# Designing a minibinder for a Flavobacteriales lipoprotein

The target, a lipoprotein from Flavobacteriales: MKKLFLCLSLVFLISCGAKTDFEIKNADGETGIIVQTNGSIIINNEVNGNISKDGTVTDKNGTVIATIGEGNILQDSEGKTLIKIDENGKMDNGSETFIEWSENGELMRGNESTGMKISPVKNDAYRNASIVFFLYSSFGS

The starting design, a 64-residue minibinder: MSLLLAISSKNFFKFIFKLAKQLRKILDKINPDDDNYKEKYWLIADIVLEIAIQYYKEKKKEKQ

Computed backbone of the complex, before any changes:
Amino acid sequence: MKKLFLCLSLVFLISCGAKTDFEIKNADGETGIIVQTNGSIIINNEVNGNISKDGTVTDKNGTVIATIGEGNILQDSEGKTLIKIDENGKMDNGSETFIEWSENGELMRGNESTGMKISPVKNDAYRNASIVFFLYSSFGS
Amino acid sequence: MSLLLAISSKNFFKFIFKLAKQLRKILDKINPDDDNYKEKYWLIADIVLEIAIQYYKEKKKEKQ
């Protein structure tokens, strides 16, 4: 085995070994989105992009597709406002109905359960879970 | 609706995200101006969530 090929293999192994930060599951408990601690967004067993700790989202090519900044405002790459997402992951477009995570990690639209759940249930993941879910449920994948 | 139960549990997220992409393409063709940009994306997400809510209701109904 050549030394250059071995070094390249080690880089791939490190990238593939990142720990899961959280998952979003459907009503049957099947996983649809995995976010790794390094920020990698896994959908359908493929890396679809990355979310940073500050909530900046990039696509597969590293191109920024959304950022979240002051005032809890999620913006696209052109700076256009998409939605407000607060520190607890509450999604607000100015209407009377919010999309938010319950205390048991269930995604609610108003008082109606979507059946989708974050796993594990931890409050510090809710904001990024909302950013990722909103982008893929509105932009598509 | 029984048609919602035809969606495989393993393919649920693939289905709703693909639908979101198709809705985005359709809305972009109908109104290429993008003046209602944030309302478009909220509408798509809300349609996706309506499907998720109905899917959940049908799953609970199946167990009764």

The binder lays its second and third helices across the target. The site combines a target helix running from Phe133 to Phe139, strands bearing hydrophobic residues such as Ile33, Leu82, Met91 and Ile99, and loops around Asn26 and Thr114. The target's Asp28, Asp76, Arg109 and Glu112 add charges.

Every structure and outcome here is computed, with a prediction rather than an experiment deciding each verdict. Each variant is built on and compared with the reference, meaning the best design so far.

## 1. S9T, F13L and Y56A

The binder's Ser9 touches the target's Asp28 and forms a backbone hydrogen bond with Asn26. Its Phe13 nestles among the target's Ile24, Lys25, Asn26, Thr31, Gly32 and Met116, while its Tyr56 covers Ala27 and the Ser113–Gly115 loop.

With these changes, recognition of the target is predicted to deteriorate. Thr9 loses the hydrogen bond, Leu13 keeps only Asn26, Gly32 and Met116, and Ala56 hardly reaches its loop. Lost surface contact is a likely cause, though no single change can be blamed.

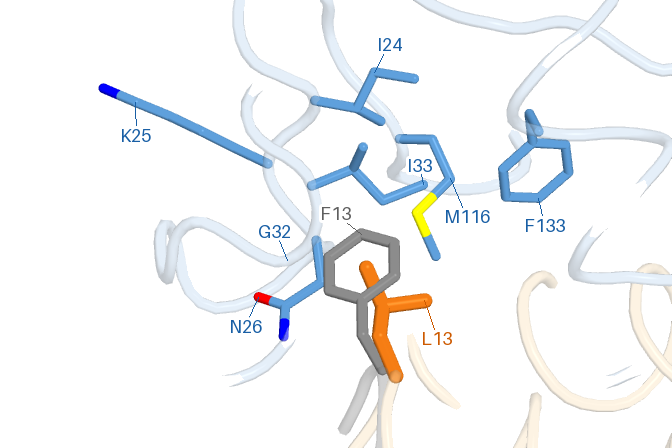
F13L near the target's Ile24, Asn26 and Met116, with the old side chain gray, the new one orange and target residues blue. Each close-up shows one of several predicted models, with close polar atoms joined by dashes; only those that persist from model to model count as bonds in the text.

## 2. Y56M

This variant changes only the binder's Tyr56, which lies over the target's Ala27 and Ser113–Gly115.

If Y56M goes ahead, the reference is expected to be matched as a binder. Met56 reaches the same residues, suggesting that a long, flexible side chain can cover this loop as well as a ring. The reference stays.

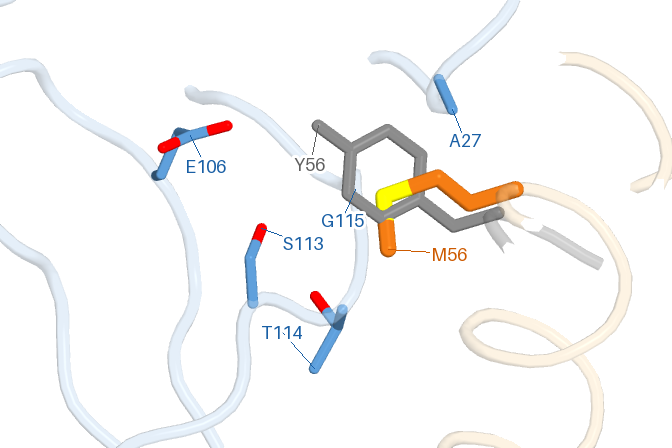
Y56M beside the target's Ala27, Ser113, Thr114 and Gly115.

## 3. F13H

Histidine replaces the binder's Phe13, the ring between the target's Ile24, Gly32 and Met116.

For F13H, the computed result is a large loss in binding relative to the reference. The binder cannot be placed reliably, so there are no new contacts to read. Histidine's smaller, more polar ring may be a poor fit for this pocket.

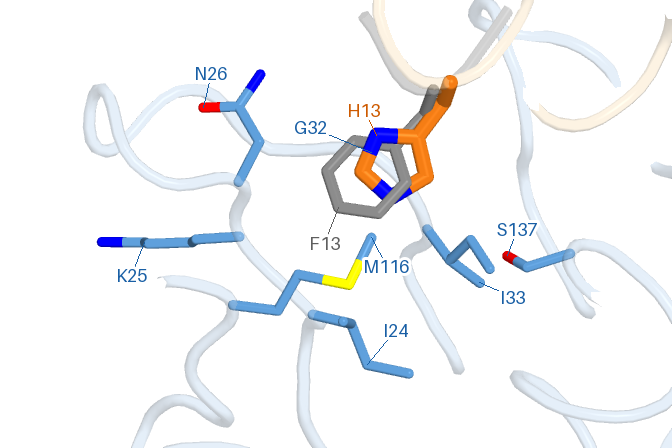
F13H with the target's Ile24, Asn26, Gly32 and Met116.

## 4. F13R, Y37N and E50I

Alongside Phe13 in its pocket, two more binder residues change. Tyr37 hydrogen-bonds to the target's Asp76 and leans on Lys80 and Leu82, and Glu50 forms a salt bridge with the target's Arg109.

What these changes produce is much weaker predicted binding. The binder shifts, and Arg13 finds no lasting partner. Asn37 keeps just the hydrogen bond, and Ile50 touches Arg109 without pairing charges. The vacated pocket is a plausible culprit, but all three changes give something up.

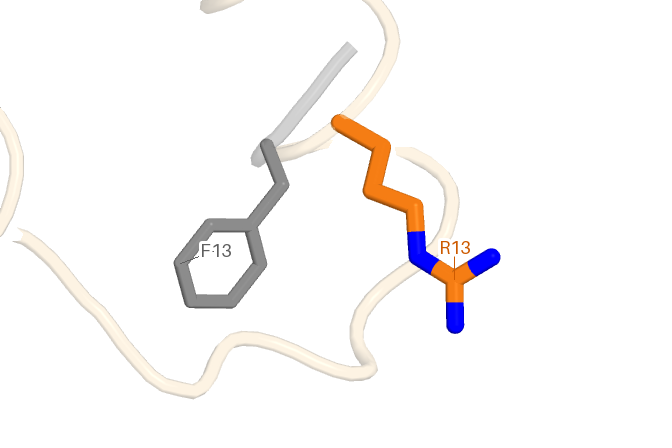
F13R with the earlier binder overlaid on the variant's pose, and no target residue near enough to draw.

## 5. K10R, F12D and I44L

On the binder, Lys10 grazes the target's Glu30, Phe12 rests against Asn26, and Ile44 meets Ser138.

This variant is predicted to bind far more weakly than the reference. Arg10 has no consistent contact, Asp12 only brushes Asn26, and Leu44 still meets Ser138. These modest differences hardly explain the loss, although an aspartate near the target's acidic Asp28 and Glu30 could be unwelcome.

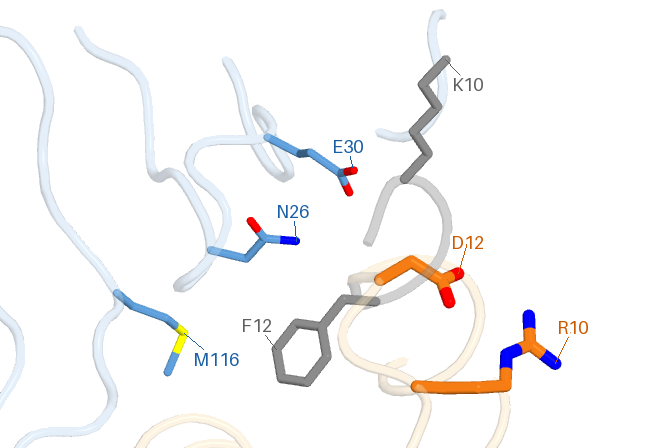
F12D and K10R near the target's Asn26, Glu30 and Met116.

## 6. F13Y, A52I and Y56L

The binder's Phe13 sits against the target's Ile24–Asn26, Thr31, Gly32 and Met116. Its Ala52 skims Thr114 and Met116, and its Tyr56 spans Ala27 and the Thr114 loop.

Given these changes, the variant is expected to fall far short of the reference. Ile52 gains a firmer contact with Met116, but Tyr13 retains only Gly32 and Leu56 only Ala27. The pocket may lack room for a hydroxyl, or Ile52 may crowd it.

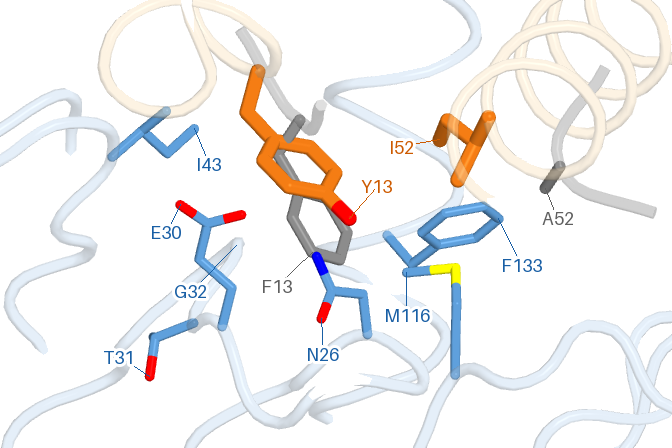
F13Y and A52I around the target's Gly32, Met116 and Phe133.

## 7. F13H, F17R and Y56F

Three binder rings change: Phe13 by the target's Gly32, Tyr56 by Thr114, and Phe17, which contacts Ile33, Ile43, Tyr136 and Ser137 and shares a backbone hydrogen bond with Ser141.

Should these changes be made, predicted recognition deteriorates sharply. His13 moves toward the target's Ile33 and Ile43 and hydrogen-bonds to Ser137 and the Tyr136 backbone. Arg17 leaves both isoleucines and bonds to the target's Asn48, while Phe56 keeps the old contacts. The new polar bonds apparently cannot replace hydrophobic burial, and F13H was already costly alone.

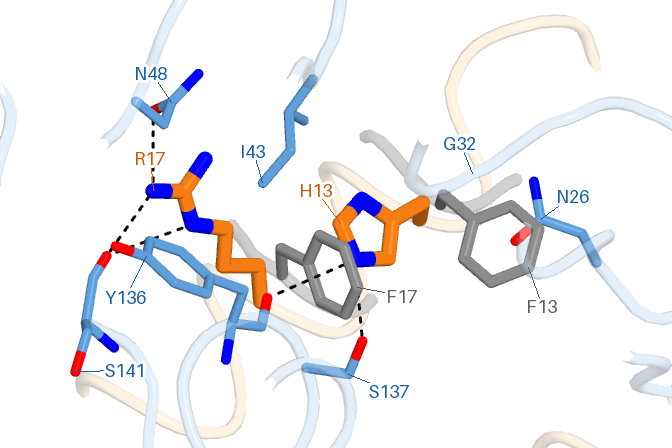
F13H and F17R with the target's Ile43, Asn48, Tyr136 and Ser137.

## 8. V48W

The binder's Val48 faces Ser137 on the target helix.

If V48W goes ahead, the reference is predicted to be much the better binder. Trp48 still touches just Ser137, while the binder's Ala20 loses that residue and its Phe17 loses the backbone bond to Ser141. New hydrogen bonds appear elsewhere, but the bulky ring probably wedges the helices out of their close fit.

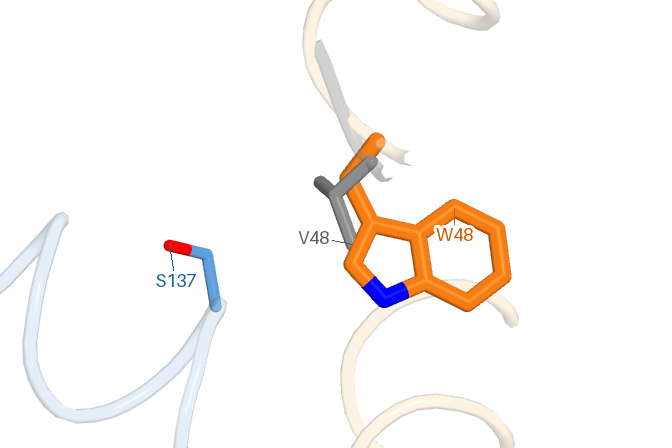
V48W opposite the target's Ser137.

## 9. F13N

A small amide replaces the binder's Phe13, whose ring reaches from the target's Ile24 to Met116.

Computed binding for F13N shows a large loss against the reference. Asn13 hydrogen-bonds to Asn26 and the backbone of Glu30 and Thr31, but abandons Ile24 and Met116. This single change suggests that nonpolar filling matters more here than polar partners along the pocket's rim.

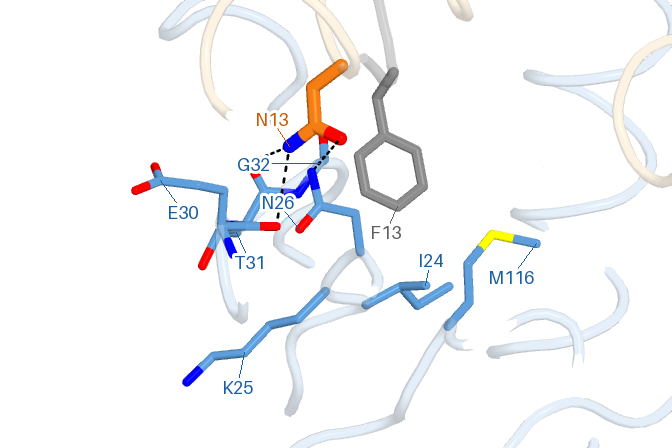
F13N among the target's Ile24, Asn26, Glu30, Thr31 and Met116.

## 10. K38E

This change reverses the charge of the binder's Lys38, which lies against the target's Leu82.

K38E leaves predicted binding essentially unaltered. Glu38 touches the neighboring Thr81 instead. Neither side chain forms a salt bridge with the target, which may be why the charge matters little. The change is not kept.

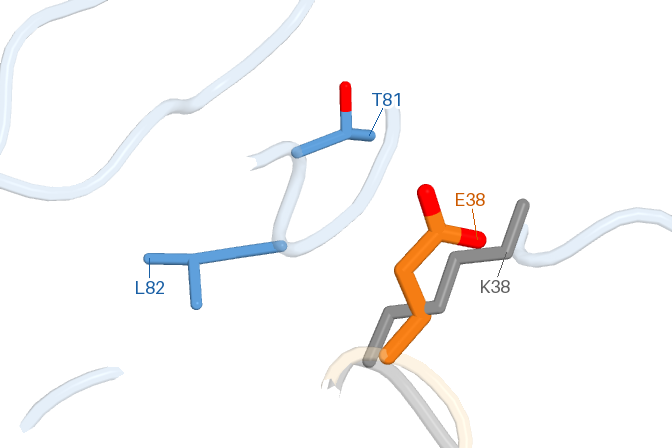
K38E next to the target's Thr81 and Leu82.

## 11. F12L

Leucine replaces the binder's Phe12, which rests on the target's Asn26.

This variant is modelled to bind about as strongly as the reference. Leu12 makes only glancing contact with Asn26, Glu30 and Met116, so the ring here seems dispensable, at least when its replacement is hydrophobic. The starting design remains the reference.

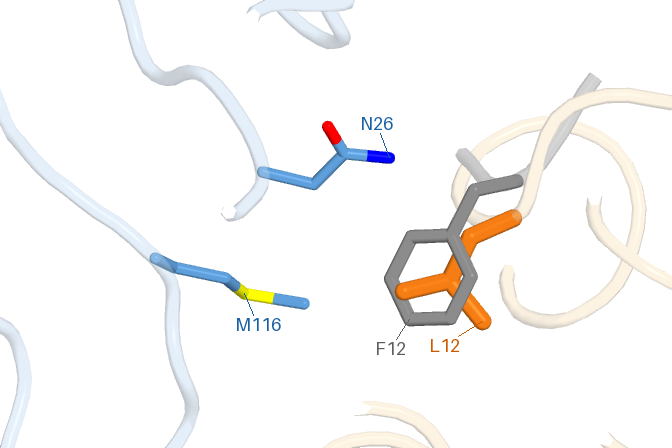
F12L near the target's Asn26 and Met116.

## 12. A45R

The binder's Ala45 points its methyl group at the target's Phe134.

Given A45R, the variant is expected to surpass the reference in binding. Arg45 lightly touches Ile83, Met91, Asn93, Ile99, Phe134, Ser137 and Ser138, and the binder's Trp42 trades contact with Ile83 and Ile99 for a hydrogen bond to the Leu82 backbone. With no salt bridge formed, the gain may come from reaching into space that alanine leaves empty. This variant becomes the reference.

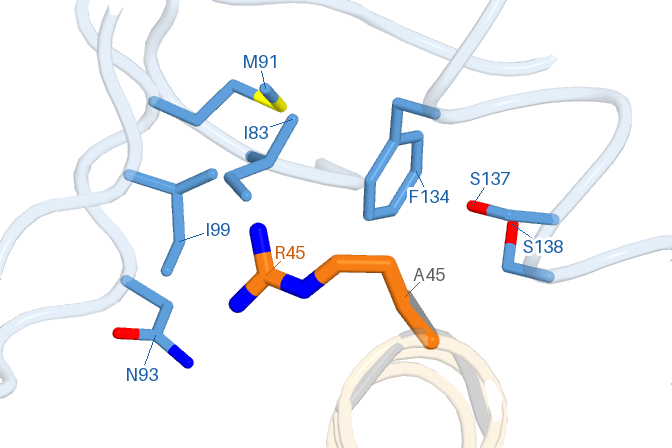
A45R among the target's Ile83, Met91, Ile99 and Phe134.

## 13. F13T, F17W and R24L

The binder's Phe13 occupies the pocket by the target's Met116, and its Phe17 lies against Ile33, Ile43 and Tyr136. Its Arg24 touches the target's Phe139 and hydrogen-bonds to that residue's backbone.

With these changes, recognition is predicted to deteriorate severely. No dependable arrangement of the complex emerges. Losing Phe13 could be enough, judging by the single changes there, so the other two cannot be assessed.

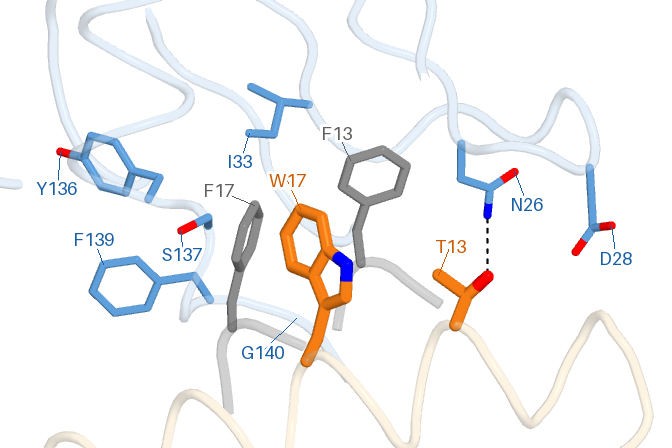
F17W and F13T with the target's Asn26, Ile33, Tyr136 and Ser137.

## 14. S9N, V48H and E50Q

In the reference, the binder's Ser9 hydrogen-bonds to the target's Asn26 and Asp28, its Val48 meets Ser137, and its Glu50 pairs with Arg109.

If these changes go ahead, the reference is expected to be the better binder by far. The variant's position on the target is too uncertain to assign contacts. Crowding by His48 would echo V48W, but disturbing Ser9's bonds could also contribute.

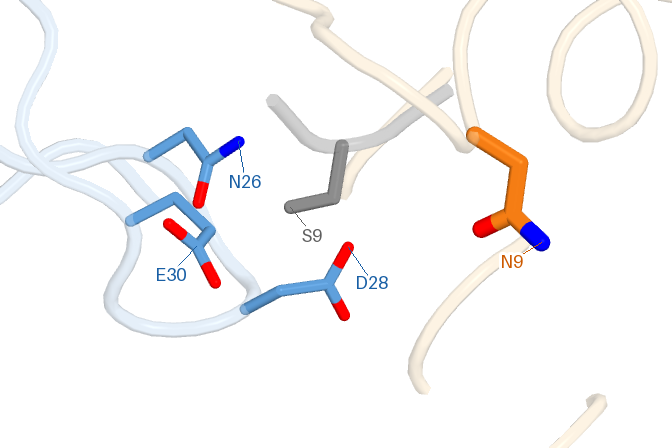
S9N near the target's Asn26, Asp28 and Glu30, with the variant overlaid on the earlier design's pose.

## 15. Y37I, R45F and K59R

The binder's Tyr37 now touches the target's Lys80 and Thr81, bonding to the latter's backbone. Its Arg45 sits loosely near Met91 and Phe134, and its Lys59 forms a salt bridge with Asp28.

For this variant, the computed result is a gain in binding over the reference. Phe45 settles against Met91, Phe133, Phe134 and Ser137, Ile37 contacts Lys80 and Leu82, and Arg59 preserves the salt bridge. An aromatic ring in this hydrophobic hollow is an appealing explanation, though its effect is not isolated. All three changes carry forward into the new reference.

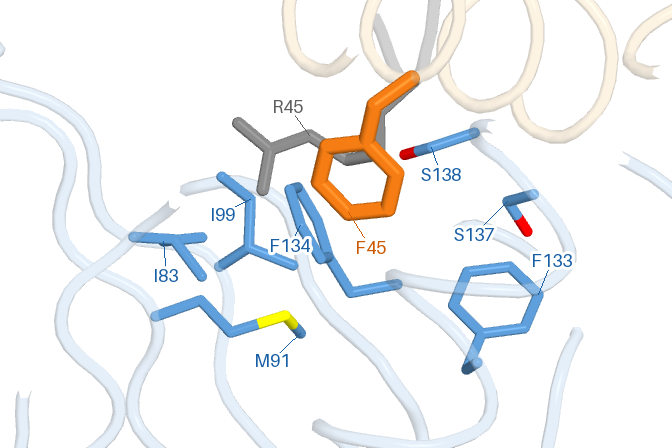
R45F among the target's Met91, Phe133, Phe134 and Ser137.

## 16. Q22I, E50R and I53V

The binder's Gln22 has no regular partner on the target. Its Glu50 pairs with the target's Arg109, and its Ile53 touches Arg109, Glu112 and Thr114.

What these changes produce is roughly unaltered predicted binding. Ile22 stays clear of the target, Val53 loses Arg109, and Arg50 puts a like charge beside it. The binder's Asp46 picks up a salt bridge to Arg109, perhaps compensating. The reference stands.

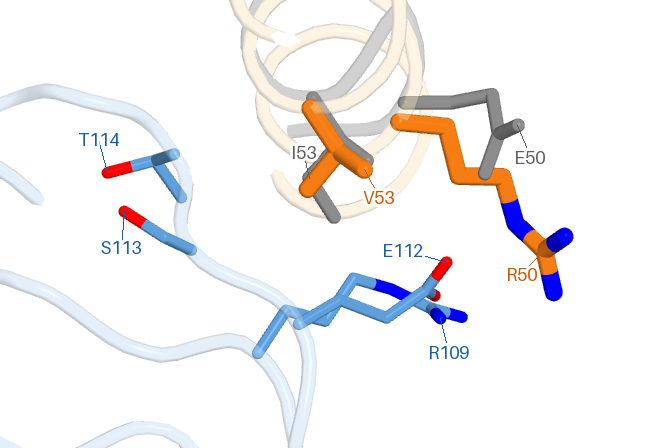
I53V and E50R by the target's Arg109, Glu112 and Thr114.

## 17. L49A, E50Q and Y56H

The binder's Leu49 contacts the target's Ile99, its Glu50 pairs with Arg109, and its Tyr56 covers Ala27 and Ser113–Gly115.

This variant is predicted to bind about as strongly as the reference. Ala49 scarcely reaches Ile99, Gln50 touches Arg109 without a salt bridge, and His56 keeps the loop but not Ala27. These positions seem forgiving, although new contacts from the binder's Ile16 and Phe17 to the target's Phe133 may offset losses. None of the changes is kept.

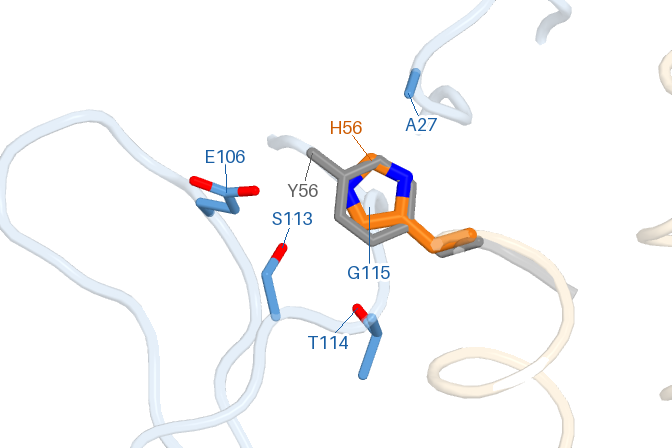
Y56H beside the target's Ala27, Ser113, Thr114 and Gly115.

## 18. Q22I

Here the only change is at the binder's Gln22, which makes no sustained contact with the target.

Given Q22I, the variant is expected to equal the reference in binding. Ile22 also stays out of the interface, so its added hydrophobicity presumably has nothing to act on. The reference is unchanged.

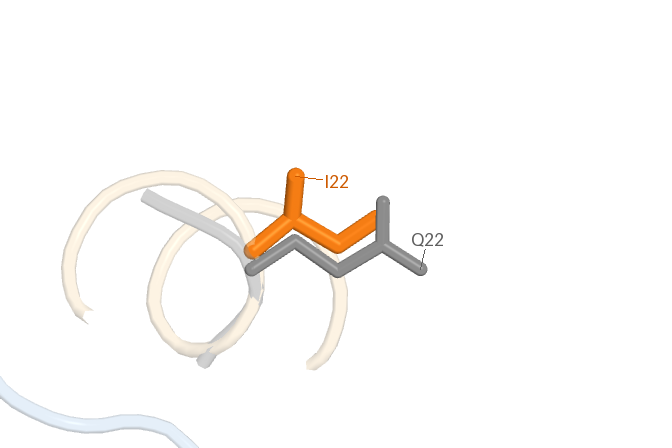
Q22I, with no target residue near enough to draw.

## 19. I37Y, I53Y and K63Y

The binder's Ile37 lies against the target's Lys80 and Leu82, its Ile53 meets Arg109, Glu112 and Thr114, and its Lys63 forms a salt bridge with Asp28.

Should all three become tyrosine, predicted recognition deteriorates. Tyr37 regains the starting design's hydrogen bond to Asp76, but Tyr53 keeps only Glu112 and Tyr63 loses hold of the target. The binder's Tyr41 also leaves Phe134. These losses plausibly outweigh the restored bond, though the changes cannot be separated.

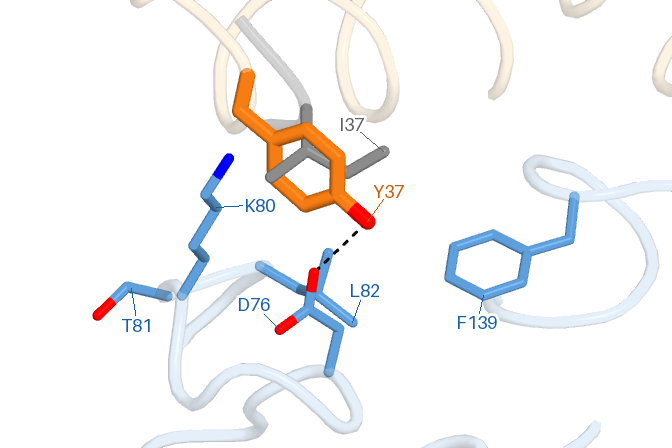
I37Y with the target's Asp76, Lys80 and Leu82.

## The final design

The best design is variant 15: MSLLLAISSKNFFKFIFKLAKQLRKILDKINPDDDNIKEKYWLIFDIVLEIAIQYYKERKKEKQ

It differs from the start by Y37I, A45F (by way of arginine) and K59R. Its interface is modelled with confidence, and it is predicted to bind better than the starting design.

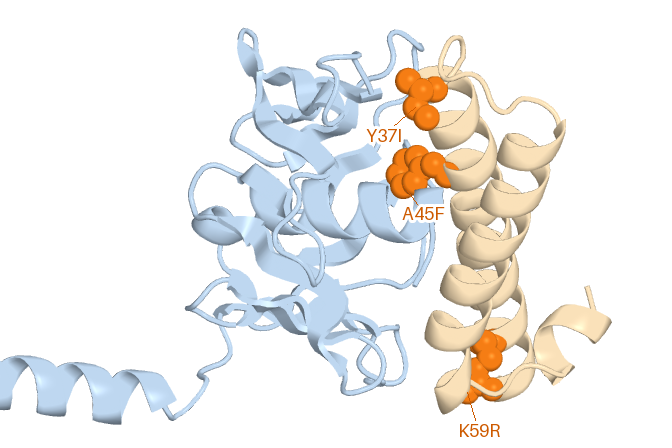
The final complex, with the target pale blue, the binder pale orange and side chains that differ from the start as orange spheres.

## What this target wants

The predictions favor phenylalanine at binder position 13, in the pocket by the target's Ile24, Gly32 and Met116. Every variant replacing it fares worse, including the single changes to histidine and asparagine. They also favor a large side chain at binder position 45: arginine improves on alanine, and the best design puts phenylalanine against the target's Met91, Phe133 and Phe134.

The binder's Phe17, Tyr41 and Trp42 supply further aromatic contact, and its Ser9 hydrogen-bonds to the target's Asn26 loop, though none is tested alone. Binder position 48, facing the target's Ser137, appears to need a compact side chain such as valine.

Other binder positions allow more freedom. Position 12 accepts leucine, 38 accepts glutamate, 56 accepts methionine, and 22 lies outside the interface. The best design keeps basic residues at 59 and 63 opposite the target's Asp28, while Glu50's salt bridge to the target's Arg109 seems replaceable.

Above all, the predictions argue against adding bulk at binder position 48 and against trading the buried ring at position 13 for hydrogen bonds.